# Mutations in a minibinder against a Helicobacter single-stranded DNA-binding protein

The target is the single-stranded DNA-binding protein of Helicobacter bizzozeronii. Its site is a largely β-strand surface, with hydrophobic side chains bordered by charged ones.

Target sequence: MFNKITLVGHLTRDVELRHTPGGASIGKTGIATNHVYKRQDGSKAEETCFVDVDLFGRTAEVANQYLNKGSKVLIEGRLRLDSWNDQHGNKRSKHVVVAENLVMLDSKKESGGQVGGSQSELP

Starting 73-residue helical minibinder: SEEEEAEAELEAAFLEAVPIYFAYPDPEGKEFIREVADGMEEVERMDGRDPAERRAAYRRLLRRVREWIRRYA

Backbone model:
Amino acid sequence: MFNKITLVGHLTRDVELRHTPGGASIGKTGIATNHVYKRQDGSKAEETCFVDVDLFGRTAEVANQYLNKGSKVLIEGRLRLDSWNDQHGNKRSKHVVVAENLVMLDSKKESGGQVGGSQSELP
Amino acid sequence: SEEEEAEAELEAAFLEAVPIYFAYPDPEGKEFIREVADGMEEVERMDGRDPAERRAAYRRLLRRVREWIRRYA
């Protein structure tokens, strides 16, 4: 089985940082990515995809510290289905991108490198 | 179209480059990723441009990506 997602886009909100009782870091945000193409009549079209992003560990901490709503990033990760029951007992679900690697692309305001599960560099 | 083919070829090369960067991260590689990502967005947003100009711009980026990948071949 194969499940990989690569996105370049902008954060839709600041990274919300949470910690488990054991101290593990979880970051929650979203990303917007645009695709501009030409219709057959020559006019421009734009599609925007919005997806929630979960980050973990050091990647989450760095993202919370250095990124804001509107920050441009490259994310490499995988797609995960989150499911729950709402307050009325109805089953709900959404797809989330689980970030495995991240690069900050706002060059003039950032001094860090990429951050991810397999990476040791700080932003 | 030939523009769409040039775009797809660049995208495929960029997807090849991204894992190499994460395997061998350095400041030069980060700047390379930023350069290509920004360049792709810029070409995609060129209004009023003739398809041949957009195709040529994609091909310039493709050469940049292929040159960078060769460093790790």

All structures and binding changes described here are computed, not measured. Each candidate is made from, and compared with, the working design, meaning the best so far. Residues belong to the binder unless marked as the target's.

## Candidate 1: Y21H/K30Y

Y21H/K30Y is predicted to bind much more weakly. In the starting design, Y21 on helix 1 and K30 on helix 2 both rest against target V103, and Y21 hydrogen-bonds to target Q114. The variant cannot be placed reliably, so disruption of this patch is only an inference.

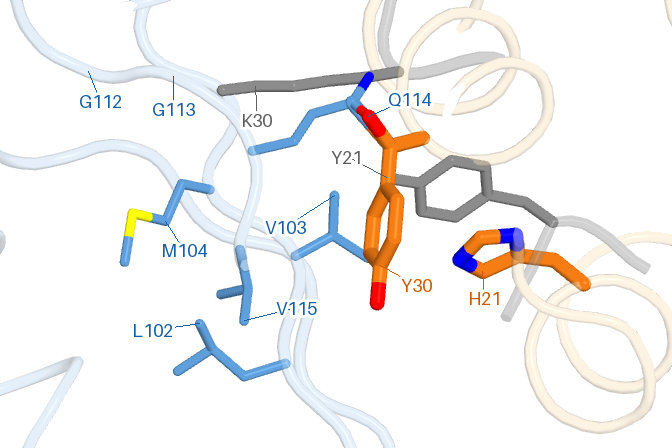
K30Y and Y21H (old side chains gray, new orange) near target V103, M104 and Q114 (blue). Here and below, any dashes link polar atoms that lie close in one sampled model; some don't hold up in repeat predictions, and the text doesn't count them.

## Candidate 2: E11H/D26T/K30R/I33L

E11H/D26T/K30R/I33L improves predicted binding and becomes the working design. R30 keeps lysine's contact with target V103, reaches target G113 and hydrogen-bonds to the target M104 backbone. L33 also meets target V103, whereas I33 only grazes the surface. Positions 11 and 26 make no lasting contact, so fuller packing around this valine is a plausible explanation, though no mutation is isolated.

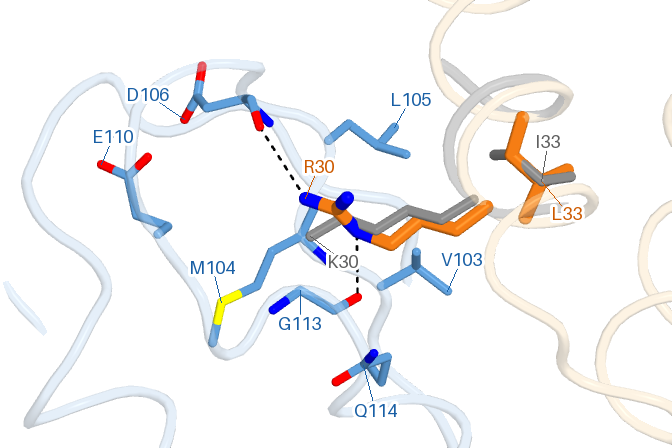
K30R and I33L near target V103, M104 and G113.

## Candidate 3: E7R/E44D

With E7R/E44D, predicted binding is essentially unchanged, and neither mutation is kept. Position 7 stays peripheral, while the shorter acid at 44, late in helix 2, preserves contact with target V36.

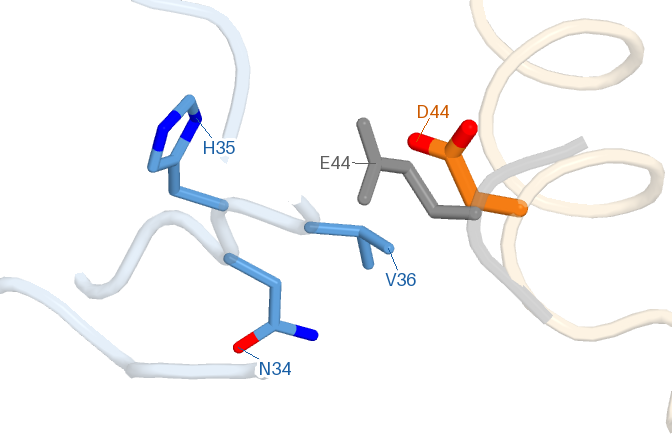
E44D beside target N34, H35 and V36.

## Candidate 4: V18A/E41S

V18A/E41S is expected to hurt binding severely. V18 touches target L74, while E41 forms a salt bridge with target K72 and a hydrogen bond with target H10. Smaller side chains may fall short of these partners, but the variant's pose is uncertain.

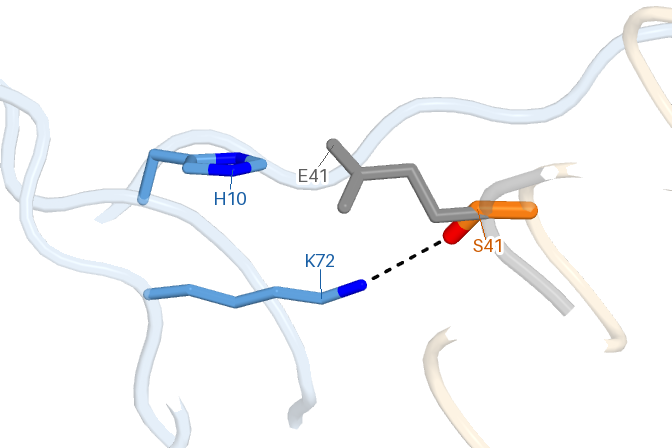
E41S with target H10 and K72.

## Candidate 5: R30N/R34G

R30N/R34G greatly reduces predicted binding. N30 retains the hydrogen bond to target M104 but loses the packing against target V103 and G113. G34 scarcely reaches target L105, which R34 covers. Lost packing and glycine's tendency to loosen helices may both contribute.

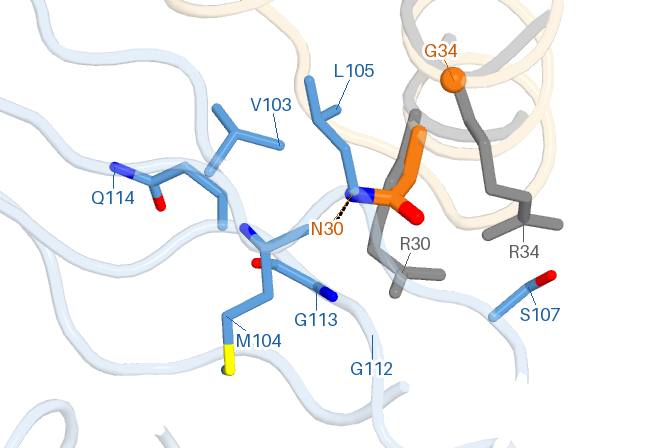
R30N and R34G near target V103, M104, L105 and G113.

## Candidate 6: F22T/D38Q

F22T/D38Q is predicted to bind far more weakly, with no dependable pose. The F22 ring spans target L74, E76, N101 and V103, an area threonine is unlikely to cover. Glutamine also removes the charge that D38 pairs with target K72.

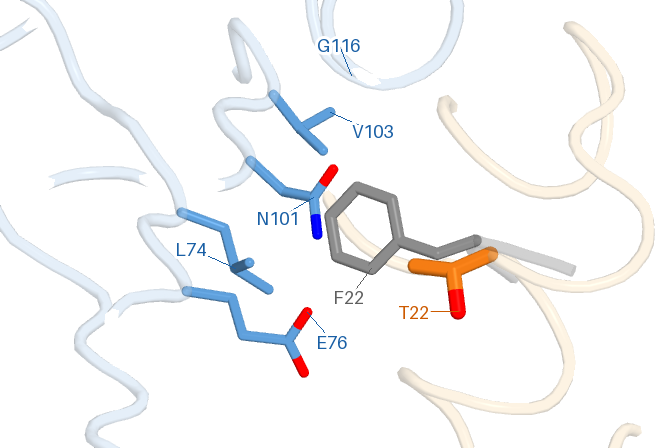
F22T, laid onto the earlier design's pose, with target L74, E76, N101 and V103.

## Candidate 7: E44Y/M46V

For E44Y/M46V, predicted binding is sharply reduced. Tyrosine meets target V36 as glutamate does, and loop position 46 loses only a glancing contact with target K44. These contacts do not explain the loss.

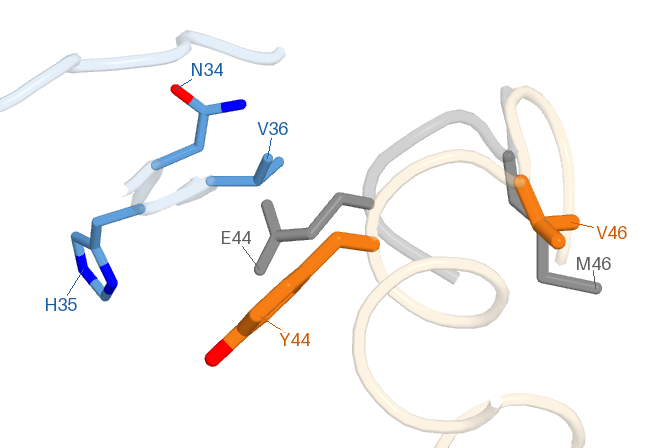
E44Y and M46V with target N34, H35 and V36.

## Candidate 8: A37V/V43I

A37V/V43I is predicted to bind more tightly, and both mutations are carried forward. On helix 2, A37 only brushes target V8 and L105, whereas V37 sits against both. I43, like V43, has no stable target contact. Better hydrophobic filling at 37 is the likelier cause, although it is not tested alone.

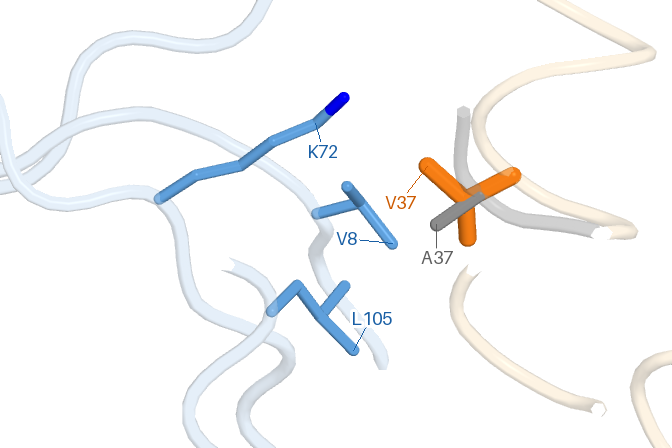
A37V with target V8, K72 and L105.

## Candidate 9: P25Q/R34V

P25Q/R34V leaves predicted binding about the same and is set aside. Loop residue Q25 hardly reaches the target. V34 gives up arginine's hydrogen bonds to the target backbone but still lies against target L105, suggesting that nonpolar contact may suffice here.

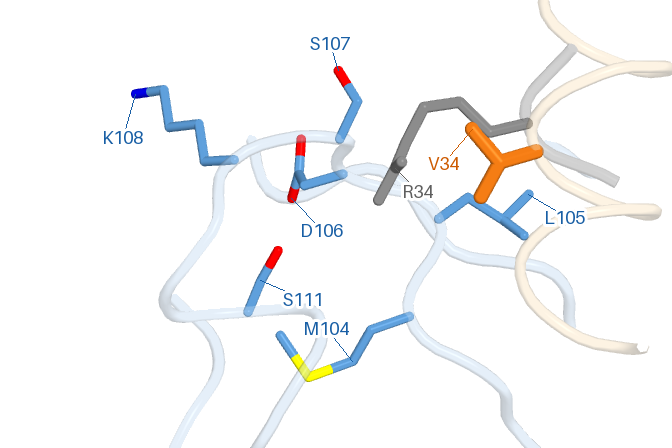
R34V near target L105, D106 and S107.

## Candidate 10: P25S/E44L

P25S/E44L is expected to hurt binding greatly. P25 has no persistent target contact, and E44 hydrogen-bonds to target K44 through its own backbone, which leucine could also do. Without a trustworthy pose, the cause remains unclear.

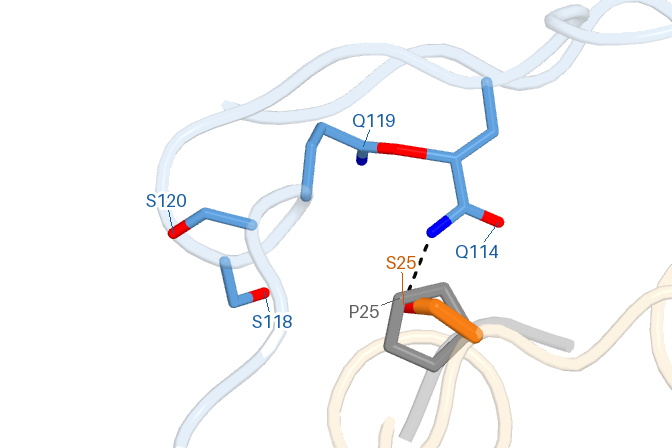
P25S near target Q114, S118 and Q119.

## Candidate 11: E5R/M46G

With E5R/M46G, predicted binding is improved, giving a new working design. Neither residue at 5 engages the target, G46 merely grazes target K44, and the E44 backbone bond to that lysine disappears. Contacts do not account for the gain; altered charge or loop flexibility might.

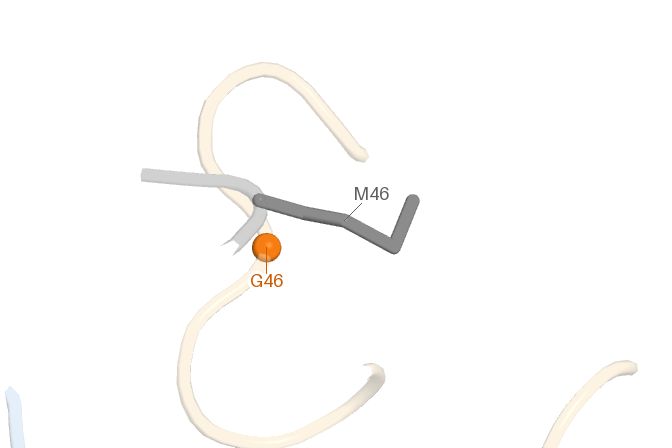
M46G, with no target residue close enough to draw.

## Candidate 12: R34K/D38I/E44R/G46Y

R34K/D38I/E44R/G46Y is predicted to bind much more weakly. K34 keeps target L105 but loses target S107, and I38 forfeits the salt bridge to target K72. R44 adds a hydrogen bond to target H35, while Y46 finds no partner. Removing two acids near target lysines may be unfavorable, but the four effects cannot be separated.

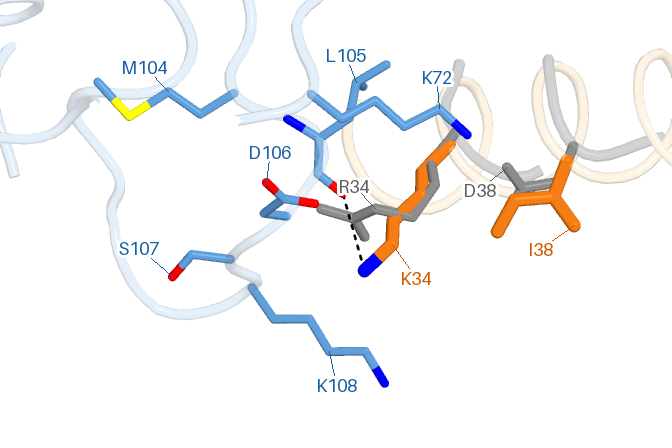
R34K and D38I with target K72, L105 and S107.

## Candidate 13: E2A/Y24R

E2A/Y24R makes little difference to predicted binding and is not retained. Consistent with this, neither position contacts the target steadily before or after mutation.

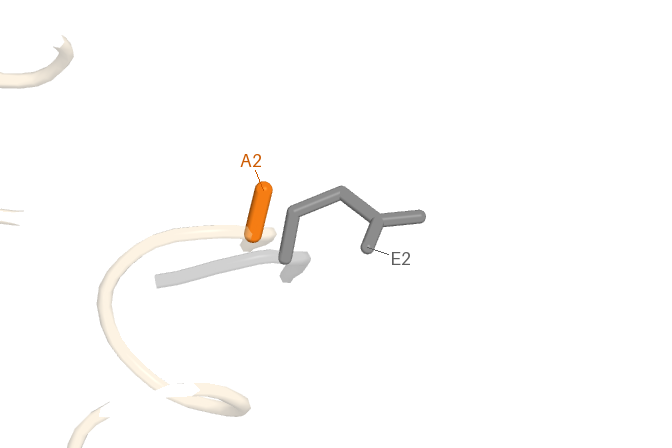
E2A, with no target residue within drawing distance.

## Candidate 14: V18W/D38Q

V18W/D38Q strongly reduces predicted binding and leaves the pose unresolved. Tryptophan may be too bulky where V18 meets target L74, and Q38 cannot form a salt bridge with target K72. D38Q also appears in candidate 6, so it may share responsibility.

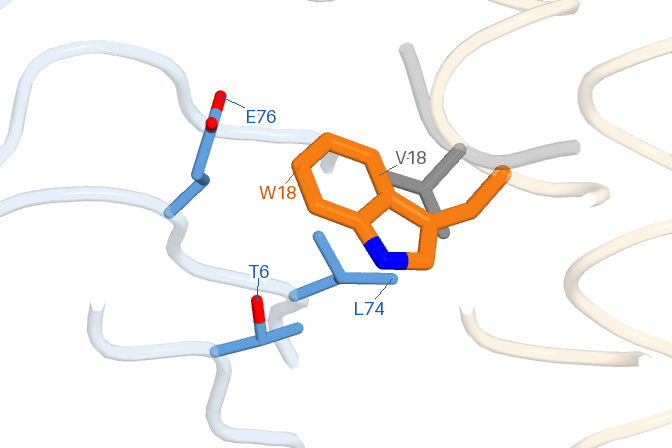
V18W with target T6, L74 and E76.

## Candidate 15: R45E/R49Q

Predicted binding holds level with R45E/R49Q, so the working design stands. Charge reversal at 45 removes the salt bridge to target E46 but preserves the backbone hydrogen bond to target K44. Position 49 stays out of contact. The bridge appears dispensable.

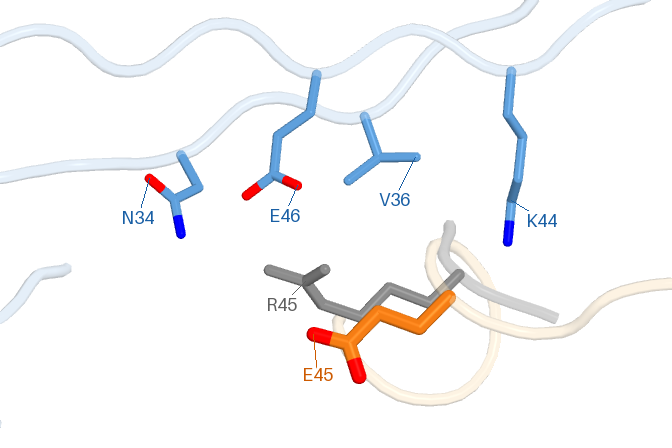
R45E near target V36, K44 and E46.

## Candidate 16: L15A/D38T/R45T/G46N

L15A/D38T/R45T/G46N is predicted to bind about equally well and is not adopted. Position 15 loses contact with target T6, both 38 and 45 lose their salt bridges, and N46 makes no lasting contact. V18 newly reaches target T6, perhaps compensating, and E41 still pairs with target K72.

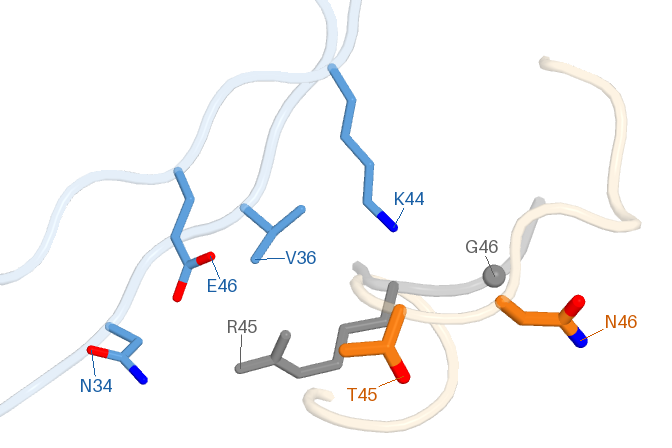
R45T and G46N near target V36, K44 and E46.

## Candidate 17: F14Y/E44F

F14Y/E44F is expected to hurt binding substantially. Y14 keeps the contact with target L74. F44 lies against target V36 and Y37 but lacks glutamate's hydrogen bond to the target V36 backbone, and binder V37 loses target L105. These losses, or a hydroxyl added near a hydrophobic surface, could be responsible.

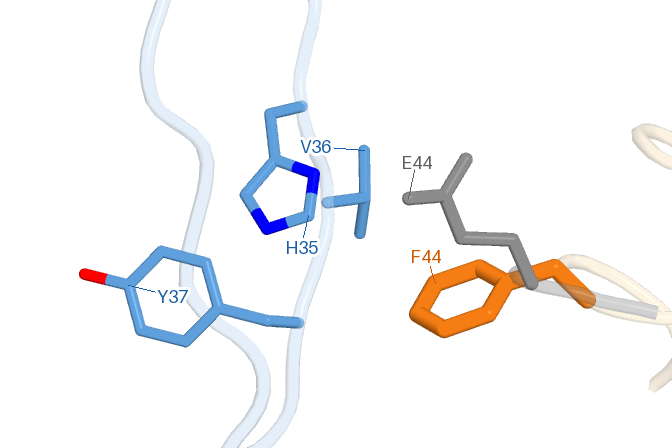
E44F beside target H35, V36 and Y37.

## Candidate 18: Y21V/R30V/R34Q/E41D

For Y21V/R30V/R34Q/E41D, predicted binding is greatly reduced. Both new valines lose target V103, and V21 also loses target Q114. Q34 still touches target L105 and D41 still pairs with target K72, so lost packing at 21 and 30 seems the likelier cause.

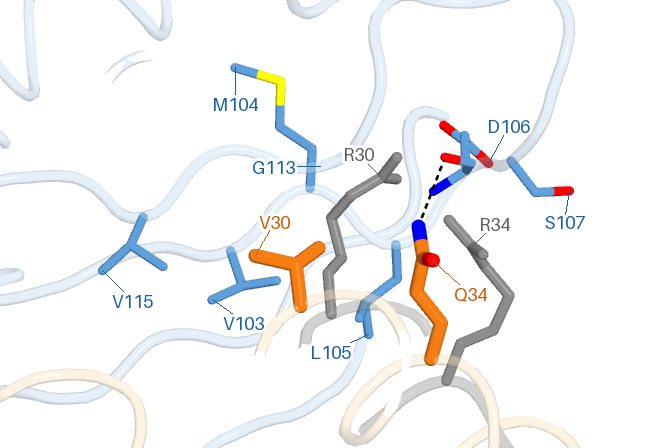
R30V and R34Q near target V103, L105, D106 and G113.

## Candidate 19: A23K/P27E/E44L/R45Y

A23K/P27E/E44L/R45Y leaves predicted binding roughly unchanged and is not kept. K23 and E27 make no sustained contact. Position 44 releases target V36, but Y45 now covers it and replaces the salt bridge to target E46 with a hydrogen bond. This exchange may explain why E44L is tolerated here, unlike in candidate 10, although other positions also differ.

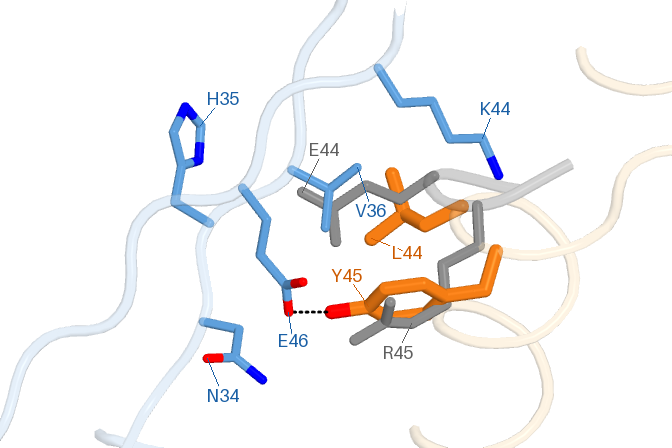
R45Y and E44L with target V36, K44 and E46.

## Final design: E5R/E11H/D26T/K30R/I33L/A37V/V43I/M46G

Candidate 11, which inherits the mutations of candidates 2 and 8, is the best overall. It is predicted to bind far more tightly than the starting design, with a confidently modelled interface.

Final sequence: SEEERAEAELHAAFLEAVPIYFAYPTPEGREFLREVVDGMEEIERGDGRDPAERRAAYRRLLRRVREWIRRYA

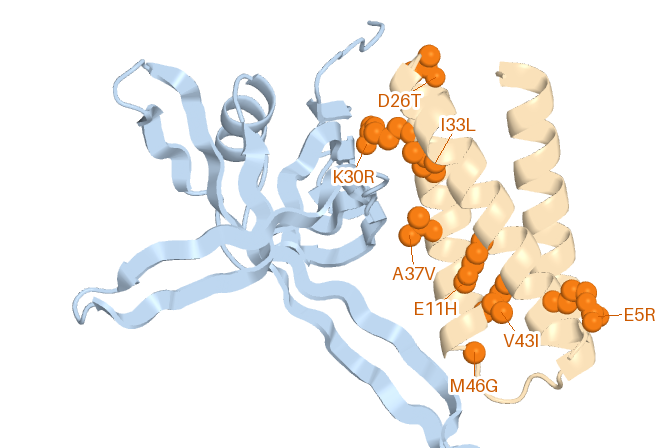
The final complex, with the target pale blue, the binder pale orange and side chains that differ from the start as orange spheres.

## What the predictions favor

The predictions favor two helices covering the target's hydrophobic patch. On helix 1, aromatic F14 and F22 and compact V18 meet target L74, while Y21 and F22 cover target V103. On helix 2, they favor a long side chain such as arginine at 30 against target V103, valine at 37 against target V8 and L105, and enough side chain at 34 to reach target L105.

At the polar edge, favored designs keep an acid at 41 for target K72 and usually an acid at 44 beside target V36. The salt bridges from 38 and 45 can be spared in some combinations.

The changes to avoid, all inferred from combined mutations, are shrinking 21, 22 or 30, greatly resizing 18, and placing glycine at 34, glutamine at 38 or an aromatic ring at 44.